# Mutating an antibody against a Paenibacillus NTF2 family protein

The starting design is an antibody Fv whose heavy and light chains both rest on the target, a nuclear transport factor 2 family protein from Paenibacillus.

Target: MADGIAGKEDFVITCEEDCGNAPKKELLKRLHIALAGMDTQFMNENFTDGIQMSYVGERIVHGKDQVIESLCQVKYGKTAELHIHHLITHGSTGAADGILVFDDRKRLAFCNVYRFSSTLNAAKIKEITSYFIPLSE

Starting design: VH: EVQLVESGGGLVQPGGSLRLSCAASGFTKKAHLDHWVRQAPGKGLEWVARILDGAKITRYADSVKGRFTISADTSKNTAYLQMNSLRAEDTAVYYCAKDNFPKTYNPEGVWGQGTLVTVSS VL: DIQMTQSPSSLSASVGDRVTITCRASQDVSPVLDDLLAWYQQKPGKAPKLLIYWADNLQSGVPSRFSGSGSGTDFTLTISSLQPEDFATYYCQQTFSPPYTFGQGTKVEIK

Predicted starting complex, target first:
């Protein structure tokens, strides 16, 4: 059995800018697809062991396993649509914002700021700062 | 429909080993949370172990750490609980249970029927 | 570890009564979006059955007389009009942070 590209074909994906035109932008695009589709293997491969995630206004989670586990608890339901509005990288920092739409029609706006372990293409994510805002209607 | 069937329970001496299996049918998603929960005779429910299948992240109750190992075989849609160094206090009915993703409130919070493990001389 | 304390340990009630069971967590079980608290019913010799997930969401197939409420550390299961088939033991469980602990259970007996 081939390991299919989980998540990519299960929901609609849009990116309003040319968000694949740099290696770290492509990594962040793939990361958001993995987050939307619960591809925890991708997360495990691309996070540093000591990764820290800040859920702004809520809590800070330390460690790769704990961060992956906490991300499994964020979604309202099965993802129906992922819309990436902006995707920006500079040096060892990146950011993306957009909207998740779930199969129960709930929507979640996000803004995620990332720090990479280095400026190199093979760098892993060592820090995430996330702003999640539930949207009415 | 999702169903869970436990197997592998039985009578074993203290210090012995058993391997429990939890076979699932009807699941089409990977990256499930698989749990083992036990209930000693006449007692309440005690969570034992969990594996997050995609990343293979495991967690254990303190009472079983170092003695029990949870694993999953996605090709067989089966979770396992390897129980070593068994003690009398491990005597219980062992249930497996599967959670869906937290956001997919699919009623697949399904439990198996349970399998009895008795640890006694 | 998050300790879960149920109250009462047992109760006796008549058919038609409103029954309330409480569950207190030793720390907050809802730090992000939803309370990760479940309620189960268990009849003798049977596996537990999920009634309520995320504190207040009714599982499919569960009668509407069951409801859940509360947030943070204090949670309540309510049976609005007790029926003969509701004779069982009820457990809460936090599913936020491992170990995913259960309350000690509440036995509901029908007079």
């Amino acid at each position: 059995m081939a390991d299919g590209i989980a998540g990519k074909e299960d929901f609609v994906i849009t990116c309003e800018e040319d968000c694949g035109n740099a290696p770290k932008k492509e990594l962040l695009k793939r990361l958001h697809i993995a987050l939307a589709g619960m591809d925890t293997q991708f997360m495990n491969e691309n996070f540093t062991d000591g990764i820290q995630m800040s859920y702004v206004g809520e809590r800070i989670v330390h460690g790769k396993d704990q961060v992956i586990e906490s991300l499994c608890q964020v979604k309202y339901g099965k993802t129906a649509e992922l819309h990436i509005h902006h995707l920006i990288t500079h040096g060892s920092t990146g950011a993306a914002d957009g909207i998740l739409v779930f199969d129960d029609r709930k929507r979640l706006a996000f803004c995620n700021v990332y720090r990479f372990s280095s400026t190199l293409n093979a760098a892993k994510i060592k820090e995430i700062t996330s702003y999640f805002i539930p949207l009415s209607e | 429909e999702v169903q869970l069937v436990e197997s592998g329970g039985g009578l074993v001496q203290p210090g012995g080993s058993l391997r429990l299996s939890c076979a699932a049918s009807g699941f089409t998603k990977k990256a499930h949370l698989d749990h083992w929960v036990r209930q000693a005779p006449g007692k309440g429910l005690e969570w034992v172990a969990r594996i997050l299948d995609g990343a293979k992240i495991t967690r254990y109750a303190d009472s079983v750490k170092g003695r029990f190992t949870i694993s999953a075989d996605t090709s067989k849609n089966t979770a396992y609980l390897q129980m070593n160094s068994l003690r009398a206090e491990d005597t219980a009915v062992y249930y497996c249970a599967k959670d869906n993703f937290p956001k997919t409130y699919n009623p697949e919070g399904v439990w198996g029927q349970g399998t009895l493990v008795t640890v006694s001389s | 570890d998050i300790q879960m304390t149920q109250s009462p340990s047992s109760l006796s009630a008549s058919v038609g009564d409103r029954v309330t069971i409480t569950c207190r967590a030793s720390q907050d079980v809802s730090p992000v979006l939803d309370d990760l608290l479940a309620w189960y019913q268990q009849k003798p010799g049977k596996a537990p059955k999920l009634l309520i997930y995320w504190a207040d969401n009714l599982q499919s197939g569960v009668p509407s007389r069951f409801s859940g409420s509360g947030s943070g550390t204090d949670f309540t299961l309510t049976i609005s009009s007790l029926q003969p088939e509701d004779f069982a033991t009820y457990y809460c469980q936090q599913t936020f942070s491992p170990p995913y602990t259960f309350g000690q259970g509440t036995k509901v007996e029908i007079k």

Numbering runs sequentially along each chain. Heavy Arg50 and Arg59 form salt bridges with target Glu69, while heavy Leu52, Ala55 and Ile57 lie against target helices. Light residues 31 to 33 cover target Tyr55, Arg59, Val74, Tyr76 and Pro134.

All structures and outcomes here come from computation, not from an assay. Each mutant is compared with the parent, the best design so far, and only improvements carry forward.

## Heavy F101I and light V32G

Does this pair gain affinity?

Prediction: No, affinity is about unchanged. Heavy Ile101 keeps the contact with target Met38. Light Gly32 gives up target Tyr55, suggesting that contact is dispensable.

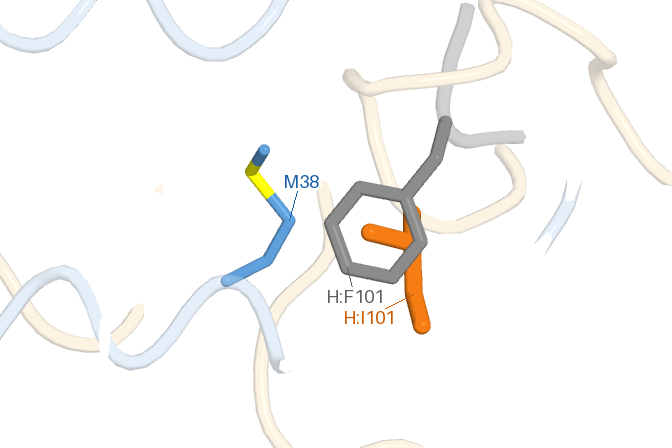
Heavy F101I beside target Met38, with the old side chain gray, the new one orange and the target blue. Throughout, dashed lines are the polar contacts of just the one model drawn; some don't hold up in repeat predictions, and the text doesn't count them.

## Heavy Y105N, light P31R and L33F

Should we expect these mutations to boost binding?

Prediction: No, expect a steep decline. Light Arg31 hydrogen-bonds to target Gln73 but sits near target Arg59, where the positive charges probably repel. Light Phe33 trades target Val74 for Leu108 and may share the blame. Heavy 105 has no stable contact either way.

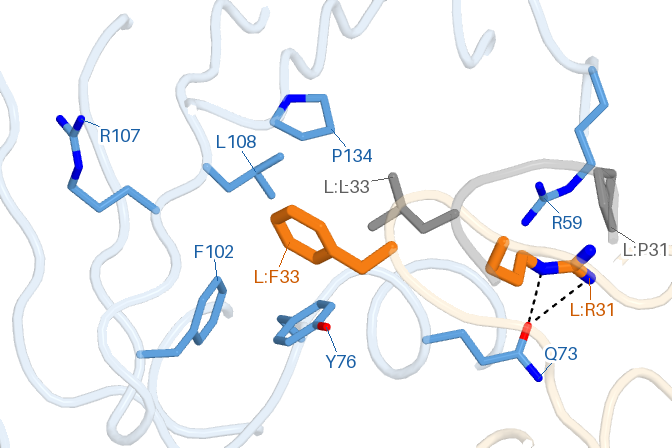
Light L33F and P31R near target Arg59, Gln73, Tyr76 and Leu108.

## Heavy R59L and K103Y

Do these make a better binder?

Prediction: No, a far worse one. The mutant cannot be placed reliably. Leucine cannot keep the salt bridge to target Glu69, a plausible cause, though tyrosine also adds bulk where heavy Lys103 only grazes the target.

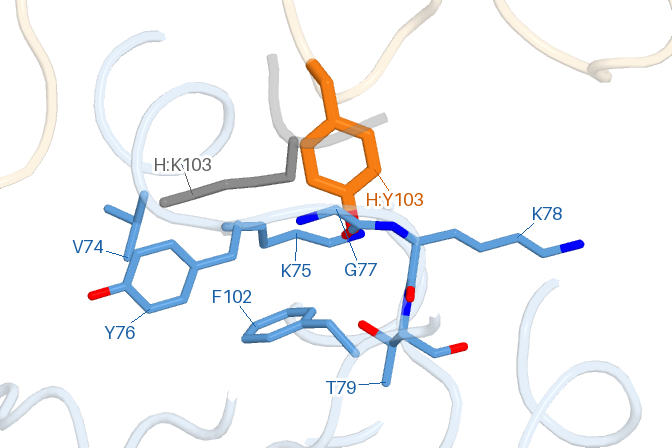
Heavy K103Y laid onto the parent's pose, near target Lys75, Tyr76 and Gly77.

## Light P31F, L33M and Y100W

Would this trio be a gain or a loss for binding?

Prediction: A gain, and it becomes the parent. Where proline meets only target Arg59, light Phe31 also reaches target Tyr55, Ser70, Gln73 and Val74. Light Met33 swaps target Val74 for Leu108, and light Trp100 brushes target Glu69. New backbone hydrogen bonds join light Val32 to target Glu58 and light Thr95 to target Gln73. The broad phenyl ring may fill space that proline leaves empty, but its effect is not isolated.

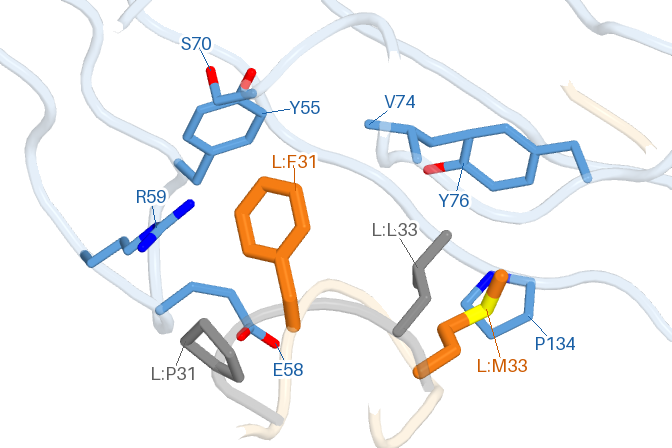
Light L33M and P31F among target Tyr55, Arg59, Val74 and Tyr76.

## Heavy L52P, G54R and I57L

Would the antibody bind better or worse after these?

Prediction: Much worse, with no dependable pose. In the parent, heavy Leu52 touches target Thr40 and Cys72, and heavy Ile57 covers target Asp65, Ile68 and Glu69. Adding a rigid proline while removing a flexible glycine may distort this loop.

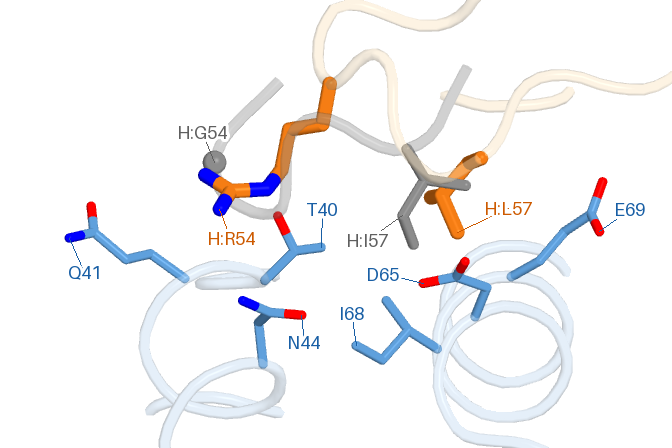
Heavy I57L and G54R near target Thr40, Gln41, Ile68 and Glu69.

## Heavy F101W and light F96W

Which binds more tightly, this mutant or the parent?

Prediction: Neither; they look equivalent. Heavy 101 makes no lasting contact with either ring. Light Trp96 still leans on target Arg59 and keeps its backbone bond to target Gln73.

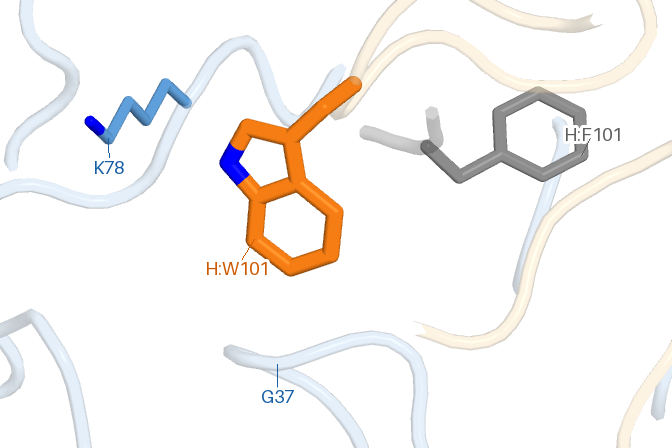
Heavy F101W near target Gly37 and Lys78, with the parent laid onto the mutant's pose.

## Light F31W and N57R

Do these mutations gain affinity?

Prediction: No, they reduce it. Light Trp31 hydrogen-bonds to the backbone of target Ser70 but loses Val74, and light Val32 loses target Tyr55 and Glu58. The larger ring may disturb its loop, while light Arg57 brings a like charge near target Lys106.

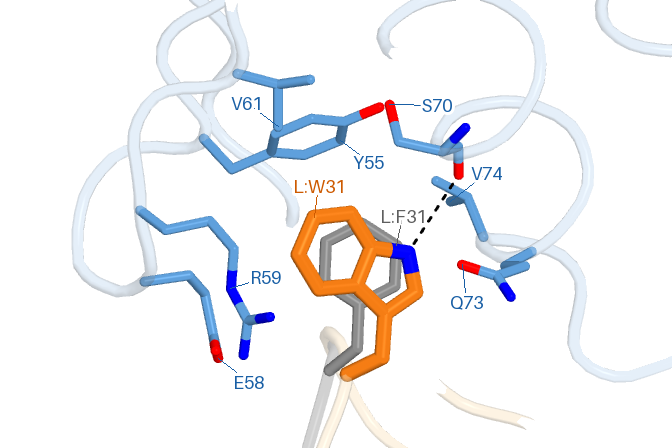
Light F31W among target Tyr55, Arg59, Ser70 and Val74.

## Heavy L52F, light M33F and D34N

Should we expect a boost from these?

Prediction: No, expect a large drop. Heavy Phe52 reaches target Ile68 while heavy Ala55 loses target Asn44 and Ile68, which suggests crowding. Light Phe33 keeps methionine's partners, and light Asn34 only skims target Lys75.

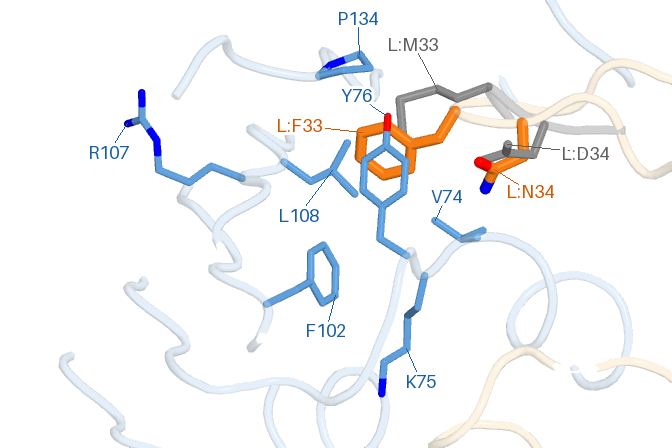
Light M33F and D34N near target Lys75, Tyr76, Leu108 and Pro134.

## Heavy P102S and light N57R

Does this pair make a better binder?

Prediction: No, it is much the same. Heavy Ser102 lets go of target Met38. Light Arg57 gains a salt bridge to target Asp104 but lies near target Lys106, so attraction and repulsion may cancel.

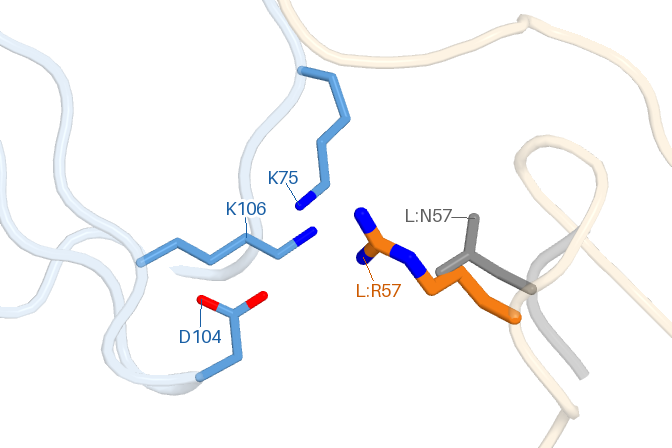
Light N57R near target Asp104 and Lys106.

## Heavy R59K and light F31M

Would these be a gain or a loss?

Prediction: A large loss. Heavy Lys59 touches target Glu69 without arginine's salt bridge, and light Met31 loses target Ser70 and Gln73. Shape may matter here beyond charge or hydrophobicity, though either mutation could dominate.

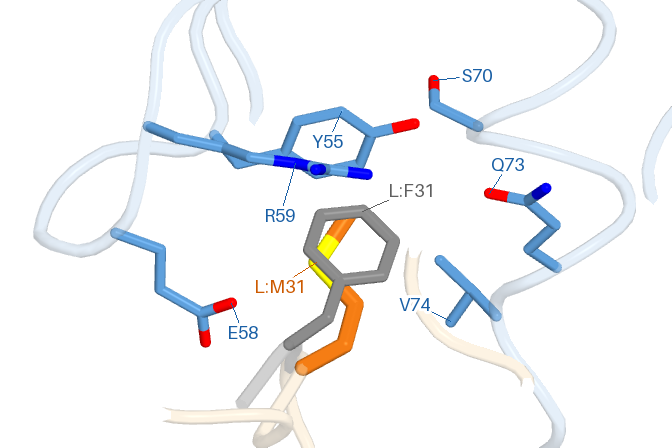
Light F31M among target Tyr55, Arg59, Ser70 and Gln73.

## Light V32L and D34I

Would binding be better or worse after these?

Prediction: Better, and this becomes the parent. Light Leu32 leaves target Tyr55, keeps Glu58, Val74 and Phe132, and adds a backbone hydrogen bond to Tyr76. Light Ile34 rests against that same tyrosine, whereas aspartate has no stable partner. Nonpolar cover for the ring plausibly helps, even as light Met33 withdraws from it.

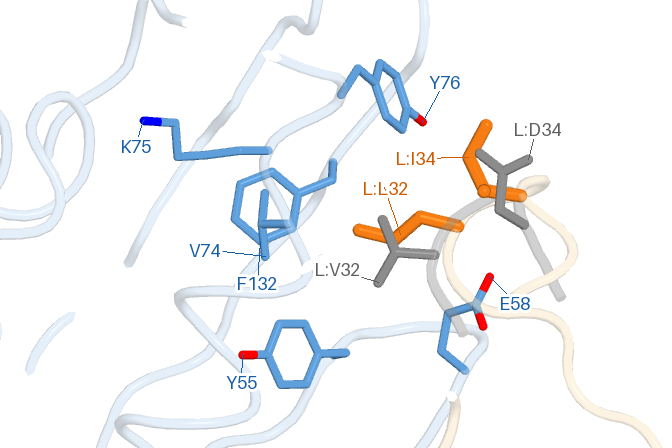
Light V32L and D34I near target Glu58, Val74, Tyr76 and Phe132.

## Heavy K29H and P102V

Which holds the target more tightly, mutant or parent?

Prediction: Neither; they look alike. Heavy His29 eases a like-charge pairing with target Lys78, and heavy Val102 drops a faint contact with target Met38. Both positions seem peripheral.

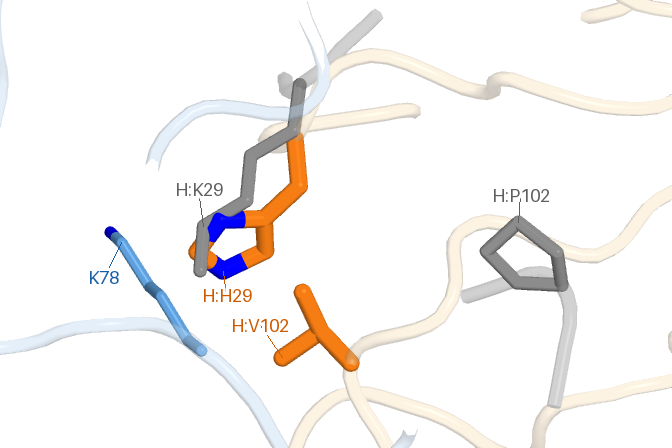
Heavy P102V and K29H near target Lys78, with the parent laid onto the mutant's pose.

## Heavy H32Y and P102D, light L36Y

Does this combination gain affinity?

Prediction: No, affinity holds level. Heavy Asp102 meets target Lys78, and light Tyr36 hydrogen-bonds to the backbone of target Gln73. Perhaps offsetting this, heavy Tyr32 loses target Met38 and light Thr95 loses its bond to target Gln73.

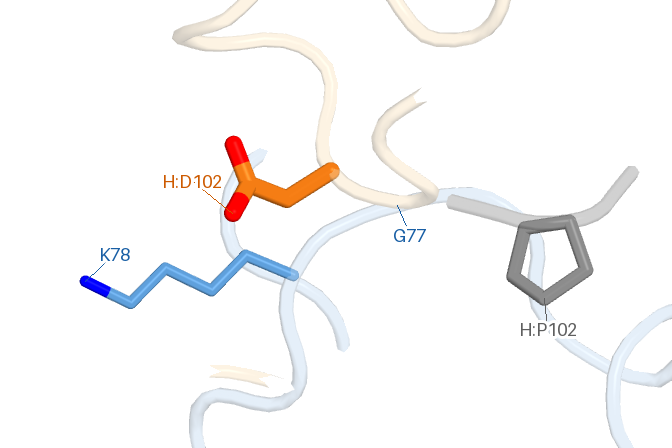
Heavy P102D near target Gly77 and Lys78, with the parent laid onto the mutant's pose.

## Heavy R59K and F101I

Should we expect this pair to boost binding?

Prediction: No, expect a decline. Heavy Lys59 loses the salt bridge to target Glu69, while heavy Ile101 meets target Lys78. Since F101I appears in an earlier neutral mutant, the missing arginine is the likelier cause.

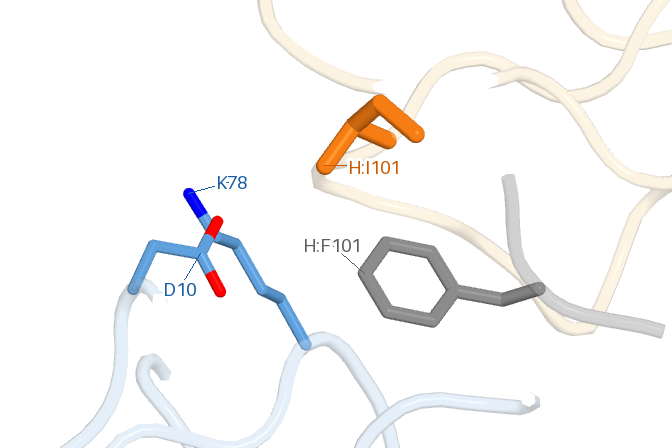
Heavy F101I near target Asp10 and Lys78, with the parent laid onto the mutant's pose.

## Heavy A31N and P102D, light L36Y

Do these make the antibody a better binder?

Prediction: No, it is no different. Heavy Asn31 and light Tyr36 add hydrogen bonds to the target backbone at Met38 and Gln73, while heavy Asp102 nears the like-charged target Asp10. The contacts do not settle why the extra bonds bring nothing.

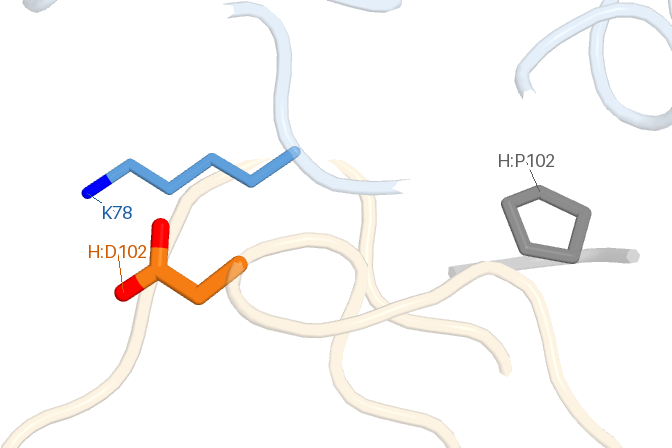
Heavy P102D near target Lys78, with the parent laid onto the mutant's pose.

## Heavy I57D, light F31Y and T95P

Would this set be a gain or a loss?

Prediction: A severe loss, leaving the pose uncertain. Heavy Asp57 would put negative charge beside target Asp65 and Glu69. Light Pro95 could disrupt the backbone bond to target Gln73, and light Tyr31 adds a hydroxyl at a closely packed site. Any could contribute.

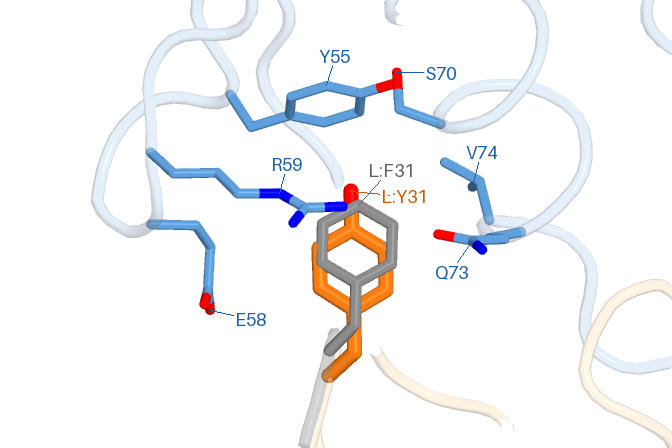
Light F31Y among target Tyr55, Glu58, Arg59 and Gln73.

## What this target wants

The best predicted design carries light P31F, V32L, L33M, D34I and Y100W.

Final design: VH: EVQLVESGGGLVQPGGSLRLSCAASGFTKKAHLDHWVRQAPGKGLEWVARILDGAKITRYADSVKGRFTISADTSKNTAYLQMNSLRAEDTAVYYCAKDNFPKTYNPEGVWGQGTLVTVSS VL: DIQMTQSPSSLSASVGDRVTITCRASQDVSFLMIDLLAWYQQKPGKAPKLLIYWADNLQSGVPSRFSGSGSGTDFTLTISSLQPEDFATYYCQQTFSPPWTFGQGTKVEIK

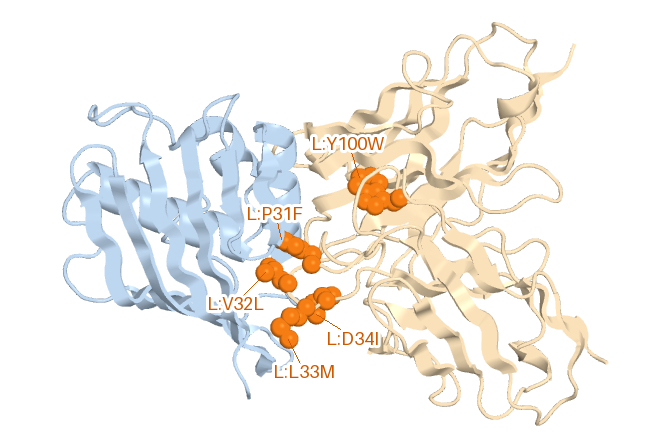
The final complex, target pale blue and binder pale orange, with side chains changed from the start as orange spheres.

On the light chain, the predictions favor a hydrophobic run: Phe31 across target Tyr55, Arg59, Gln73 and Val74, then Leu32, Met33 and Ile34 against target Phe132, Pro134 and Tyr76. Backbone bonds from light 32, 95 and 96 accompany that packing.

On the heavy chain, they favor keeping Arg50 and Arg59 paired with target Glu69, although Arg50 is never varied, and nonpolar Leu52, Ala55 and Ile57 against the helices. Heavy 101 and 102 appear tolerant.

The predictions disfavor mutants that replace heavy Arg59, even with lysine, alter heavy 52 or 57, exchange light Phe31, or put phenylalanine at light 33. Because these mutations come in groups, each individual warning is an inference.